# Designing a minibinder against a DUF961 protein

The site on this DUF961 domain-containing protein from Bacilli mixes hydrophobic and aromatic side chains with charged ones, mostly along β-strands. A helical binder must cover the greasy surface while leaving nearby polar groups with water or a hydrogen-bonding partner.

Target sequence: MKYKLNLNNLLSTATEPTTKFIYENGEKTEKISGYAYRLLDLEFGEPVIVVLPKLKEIPVSTYVNVVNAIGTPYKNQNGAVLMSIKADDIRKAN

Starting binder, 64 residues: NSTALAYRLMGQALGEEYSERTDDPEKQRRYREIATAYAEEAIRRKERDPEDFRRALEEALERV

Predicted complex (target, then binder):
């Protein structure tokens, strides 16, 4: 089940976005699946990683809103519940 | 994304869905119960190590 998420007023970090590549038959390809941005939720006290389809420069140490965030829950090999978050954009909050 | 964050985000999404998208009282009650359970689980998962977030924040700010 996918969840429509409301991710507003997160703090951008200086961390460079990580390029995500498509894997085929367990091997990394040169095809790009997205760009992972590391944001911080100061109210809950957790890092939030959001994947965009296109690379975008985000001002550092700036409060941002995530546009059309969709969360997909999954379980890892240990049975822990995790969430993959994809979005259309990250924009400066007012 | 941590397990604590996953439960928090699912609980928030279900609570919003309950309040905005259903007029069935039984469905509203079910969503409320699940959202509350997820919010409680998020807090339990968060209590294990609050110092990790503080270190992550400091590392992120150092790269300004």
């Amino acid at each position: 089940m996918k969840y429509k998420l409301n991710l507003n007023n997160l703090l951008s970090t200086a961390t460079e976005p990580t390029t995500k590549f498509i894997y085929e038959n367990g091997e990394k390809t040169e095809k790009i699946s997205g760009y992972a941005y590391r944001l911080l939720d100061l109210e809950f006290g957790e890092p939030v990683i959001v994947v965009l389809p296109k690379l975008k420069e985000i001002p550092v140490s700036t409060y941002v809103n995530v546009v059309n965030a969709i969360g997909t829950p999954y379980k890892n090999q240990n049975g822990a519940v995790l969430m993959s978050i994809k979005a259309d954009d990250i924009r400066k909050a007012n | 994304n941590s397990t604590a964050l996953a439960y928090r985000l699912m609980g928030q999404a279900l609570g919003e869905e309950y309040s905005e998208r259903t007029d069935d009282p039984e469905k509203q009650r079910r969503y409320r119960e699940i959202a509350t359970a997820y919010a409680e689980e998020a807090i339990r998962r968060k209590e294990r190590d609050p110092e990790d977030f503080r270190r992550a924040l400091e590392e992120a700010l150092e790269r300004v």

All structures and outcomes here come from computer prediction, and none from experiment. Residues belong to the binder unless marked as the target's.

1. How do Ser2→Pro and Tyr7→Met alter recognition of the target? In helix 1, Ser2 hydrogen-bonds to target Glu46 and Tyr7 rests on target Val81. Predicted recognition improves greatly, and both substitutions are kept. Pro2 meets target Leu82, Met7 retains the valine contact, and the binder shifts position. Proline may suit the start of the helix, but neither change is tested alone.

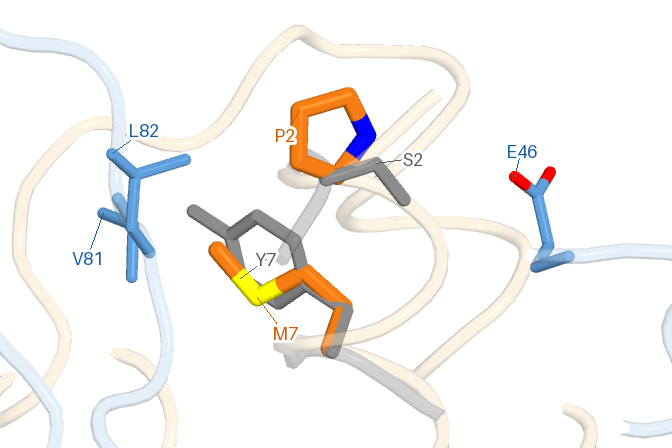
Ser2→Pro and Tyr7→Met near target Glu46, Val81 and Leu82, with old side chains gray, new ones orange and target residues blue. These views use one predicted model apiece and draw its polar contacts as dashes; a bond that most other predictions lack is treated as absent in the text.

2. What would you expect from Leu5→Tyr, where the helix 1 leucine touches target Glu46 and Val48? Expect stronger binding, probably; this becomes the running best. Tyr5 keeps both contacts, reaches target Phe44 and hydrogen-bonds to target Asp41. A ring tipped with a hydroxyl seems to match this partly greasy, partly acidic patch.

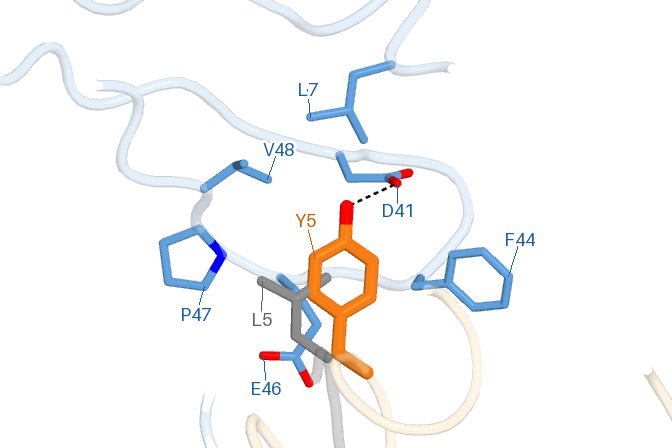
Leu5→Tyr among target Asp41, Phe44, Glu46 and Val48.

3. Is the variant with Tyr5→Trp and Ala6→Gly a weaker or stronger partner? Tyr5 bonds to target Asp41, while Ala6 lies against target Val81 and Leu82. Much weaker, the prediction suggests. No reliable arrangement emerges, so contacts cannot explain it. Tryptophan may be too bulky, and glycine may loosen the helix.

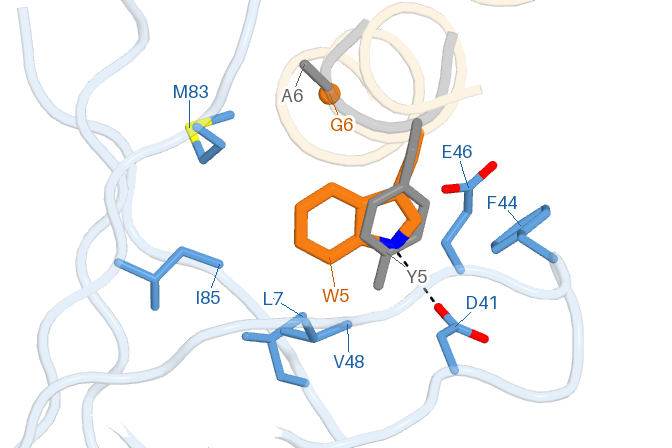
Tyr5→Trp and Ala6→Gly near target Asp41, Phe44 and Met83.

4. How does recognition respond to Tyr5→Ser and Ala13→Leu? Tyr5 covers the patch around target Phe44, and Ala13, further along helix 1, touches target Tyr3. Modelled recognition worsens sharply, and the binder's placement is uncertain. Serine is probably too short to replace tyrosine, while leucine may crowd its neighbours.

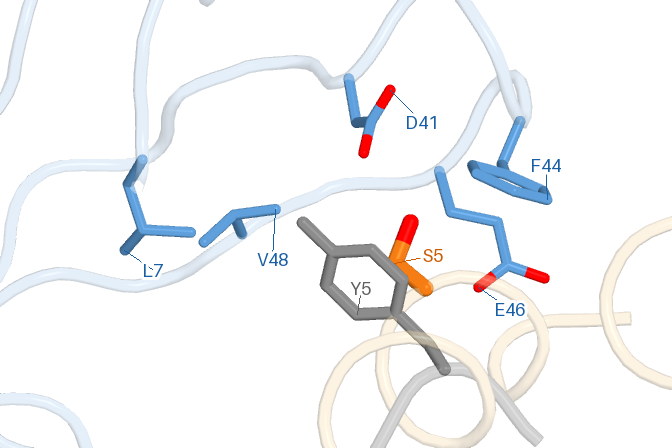
Tyr5→Ser beside target Asp41, Phe44 and Val48.

5. What should follow from Tyr5→Phe and Leu9→Glu? Tyr5 bonds to target Asp41, and Leu9, a helical turn away, contacts target Leu5 and Met83. Expect much weaker binding, most likely. Phe5 touches target Val48 and Ile85 but lacks the bonding hydroxyl, and Glu9 only grazes the target. Placing a charge against hydrophobic residues plausibly adds to the cost.

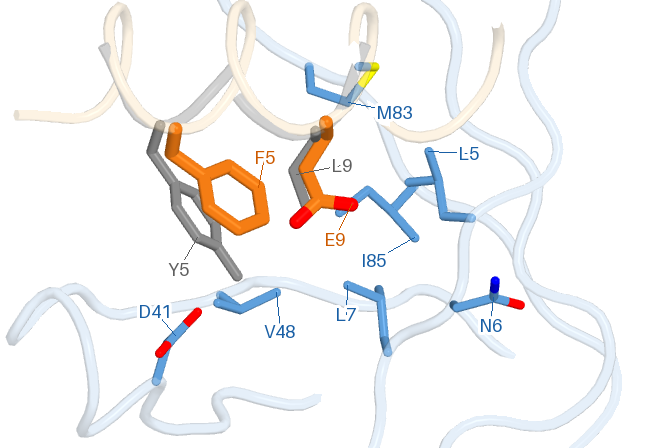
Tyr5→Phe and Leu9→Glu near target Leu5, Asp41, Val48 and Met83.

6. Does Ala13→Val, at the contact with target Tyr3, make a weaker or stronger partner? Far weaker, by prediction. Val13 adds a contact with target Leu5, but Arg54 in helix 3 loses its hold on target Lys2 and Tyr3. The branched side chain may disturb nearby packing, and valine also suits helices less well than alanine.

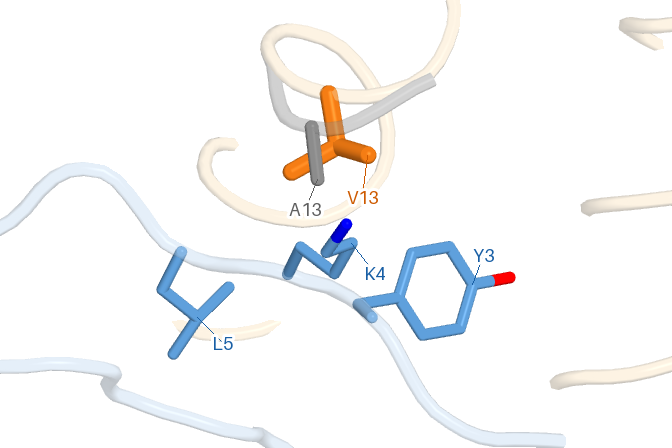
Ala13→Val beside target Tyr3, Lys4 and Leu5.

7. How do Tyr5→Ser and Ala6→Asn affect recognition? The tyrosine spans target Asp41 and Phe44, and the alanine meets target Val81 and Leu82. Computed recognition worsens greatly, with no dependable structure to inspect. Losing the ring and putting a polar amide against greasy residues could both contribute.

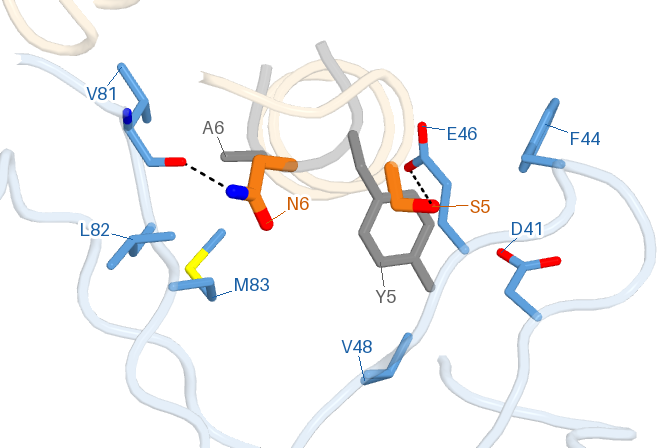
Tyr5→Ser and Ala6→Asn near target Asp41, Phe44, Val81 and Leu82.

8. What would you expect of Asn1→Ser, where the terminal residue's backbone bonds to target Glu46? Expect roughly unchanged binding; the running best stands. Ser1 makes the same bond, presumably because it needs no particular side chain, although Pro2 slips off target Leu82.

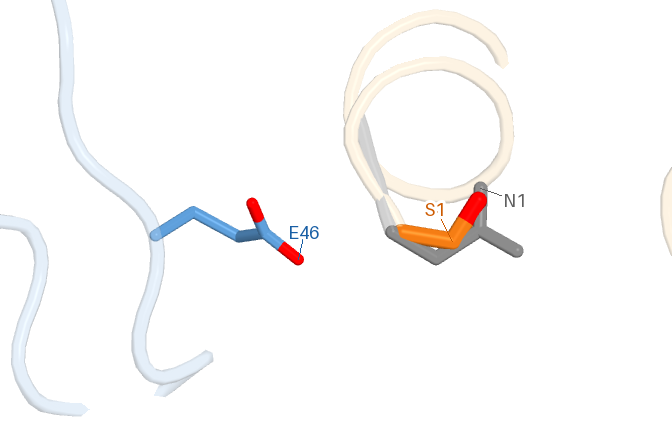
Asn1→Ser beside target Glu46.

9. Is the binder weaker or stronger with Tyr5→Lys and Met7→Val? Tyr5 contacts target Asp41 and Glu46, among others, and Met7 touches target Val81. Much weaker, it appears from the model. Lys5 bonds to the backbone of target Pro47 instead of pairing with either acid, and Val7 makes no lasting contact. Opposite charge seems a poor replacement for the ring's fit.

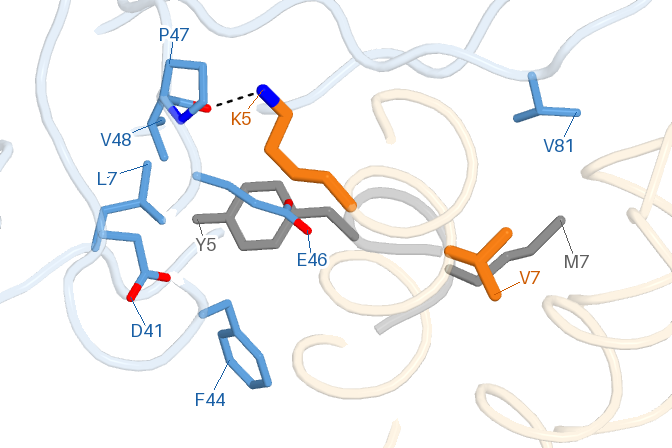
Tyr5→Lys and Met7→Val near target Asp41, Glu46, Pro47 and Val81.

10. How does Lys46→Gly alter recognition, given that this loop lysine has no stable target contact? Predicted recognition is essentially unchanged, and the substitution is not kept. Gly46 also stays unengaged, suggesting that the position contributes little.

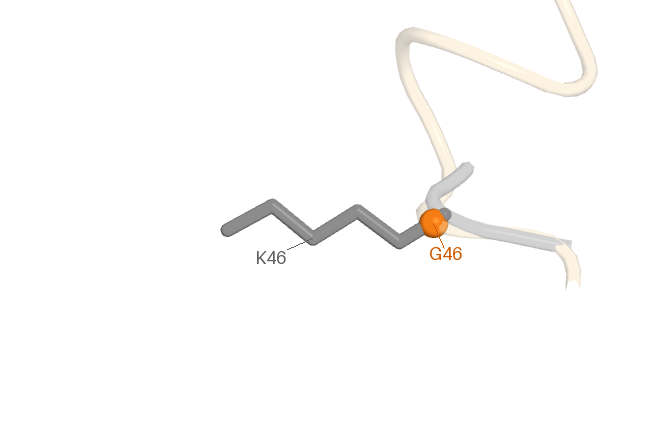
Lys46→Gly, with no target residue near enough to draw.

11. What might Met10→Val and Ala13→Trp do? Both helix 1 residues touch target Tyr3, and Met10 also reaches target Pro73. Expect far weaker binding, probably. Val10 loses the proline, while Trp13 spreads over target Met1, Tyr3 and Lys4. Hydrogen bonds to target Lys2 and Lys75 disappear elsewhere, so lost reach, added bulk or both may be responsible.

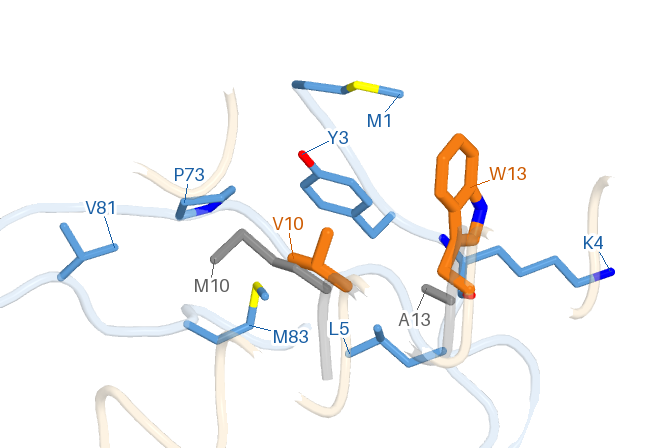
Met10→Val and Ala13→Trp near target Met1, Tyr3, Lys4 and Pro73.

12. Do Asn1→Lys and Thr3→Trp give a weaker or stronger partner? Asn1 bonds through its backbone to target Glu46, and Thr3 in helix 1 bonds to the backbone of target Val81. Weaker, the prediction indicates. Lys1 keeps its bond, but Trp3 merely leans on the valine. Losing threonine's hydrogen bond is the likelier cause.

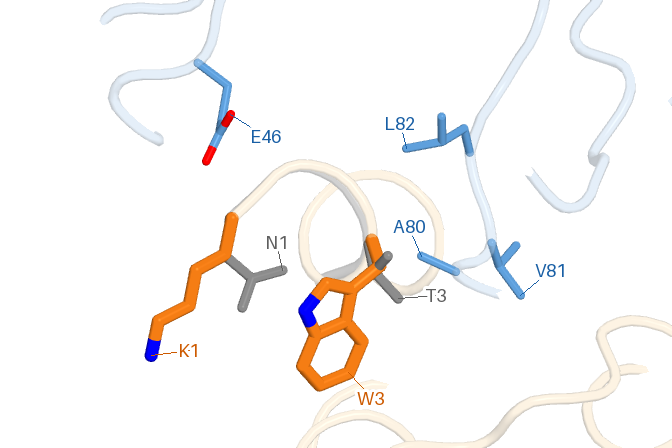
Asn1→Lys and Thr3→Trp near target Glu46 and Val81.

13. How do Arg48→Thr and Arg54→His change recognition? Loop residue Arg48 makes a backbone hydrogen bond to target Lys75; Arg54 touches target Met1 and Tyr3 and bonds to the backbone of target Lys2. Predicted recognition improves, and both join the running best. His54 keeps the packing and hydrogen-bonds to target Tyr3, Thr48 skims target Val81, and Asp49 gains a salt bridge with target Lys75. Either new polar contact may help, even as Met7 leaves target Val81.

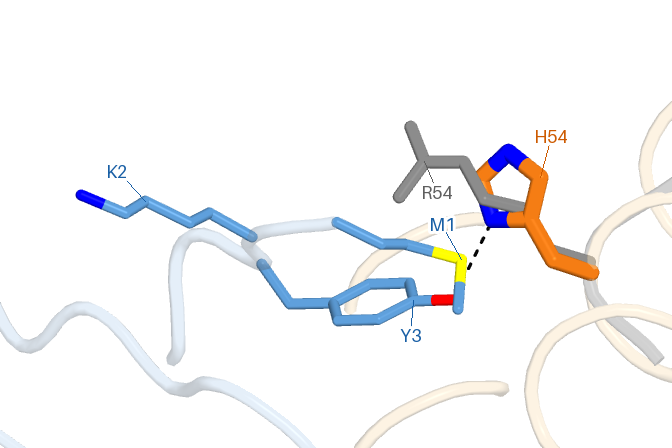
Arg54→His beside target Met1, Lys2 and Tyr3.

14. What would you expect from Ala6→Leu and Thr48→Val? Ala6 sits against target Val81 and Leu82, while Thr48 only brushes that valine. Much weaker binding is expected. Leu6 additionally reaches target Met83 and Val48 remains marginal, but Pro2 loses target Leu82 and Thr3 loses target Val81. The larger leucine may lever the start of the helix away.

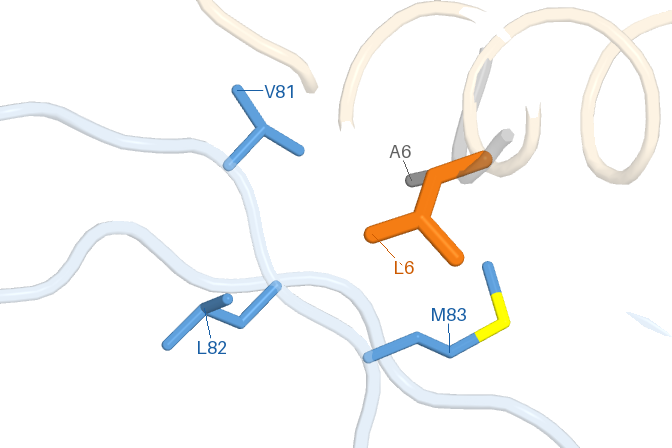
Ala6→Leu against target Val81, Leu82 and Met83.

15. Is the variant with Asn1→Ser and Tyr31→Ile weaker or stronger? Asn1 has its backbone bond to target Glu46, and Tyr31 in helix 2 has no persistent target contact. Apparently neither, by prediction, so the running best stays. Ser1 preserves the bond and Ile31 remains uninvolved, which probably explains the tolerance.

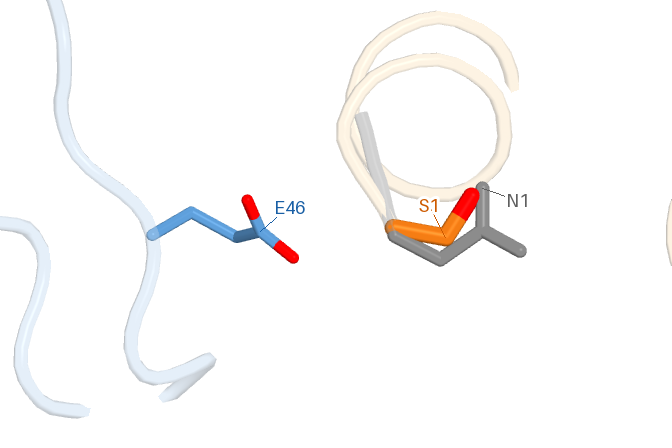
Asn1→Ser next to target Glu46.

16. How do Thr3→Ser and Tyr5→Leu alter recognition? Thr3 touches and bonds to target Val81, while Tyr5 contacts target Asp41, Phe44, Glu46 and Val48. Modelled recognition worsens. Ser3 keeps the bond without the packing, Leu5 touches only target Glu46, and the Asp49 salt bridge is lost. Trial 2 suggests that removing tyrosine accounts for at least part of the decline.

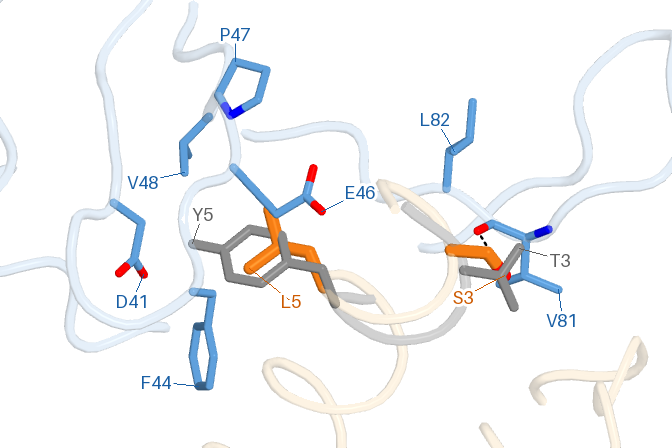
Thr3→Ser and Tyr5→Leu near target Asp41, Phe44, Glu46 and Val81.

The best design overall comes from trial 13 and carries Ser2→Pro, Leu5→Tyr, Tyr7→Met, Arg48→Thr and Arg54→His. It is predicted to be a far better partner than the start, with a confidently modelled interface.

Final sequence: NPTAYAMRLMGQALGEEYSERTDDPEKQRRYREIATAYAEEAIRRKETDPEDFHRALEEALERV

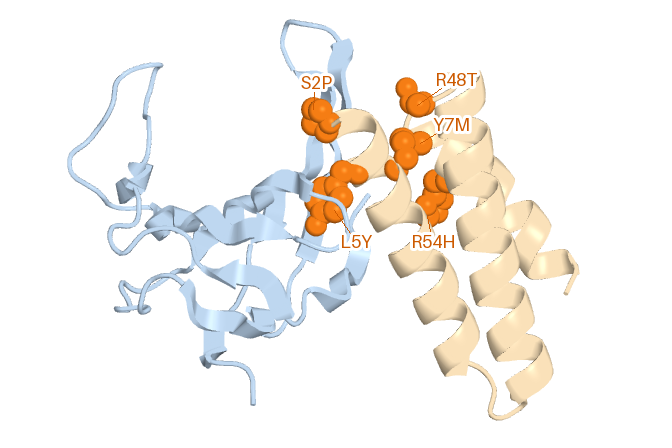
The final complex, with the target pale blue, the binder pale orange and side chains that differ from the start as orange spheres.

The predictions favor an interface carried by helix 1. The clearest preference is tyrosine at position 5, with its ring against target Phe44 and Val48 and its hydroxyl bonded to target Asp41. They also favor alanine at 13 and, on evidence from paired substitutions, proline at 2, a small hydrogen-bonding residue at 3, alanine at 6, and long hydrophobic side chains at 9 and 10. Beyond that helix, His54 and Asp49 supply polar contacts to target Tyr3 and Lys75, while positions 1, 31 and 46 appear tolerant. The changes to avoid are replacing Tyr5, adding bulk at 3, 6 or 13, and putting an acidic side chain at 9.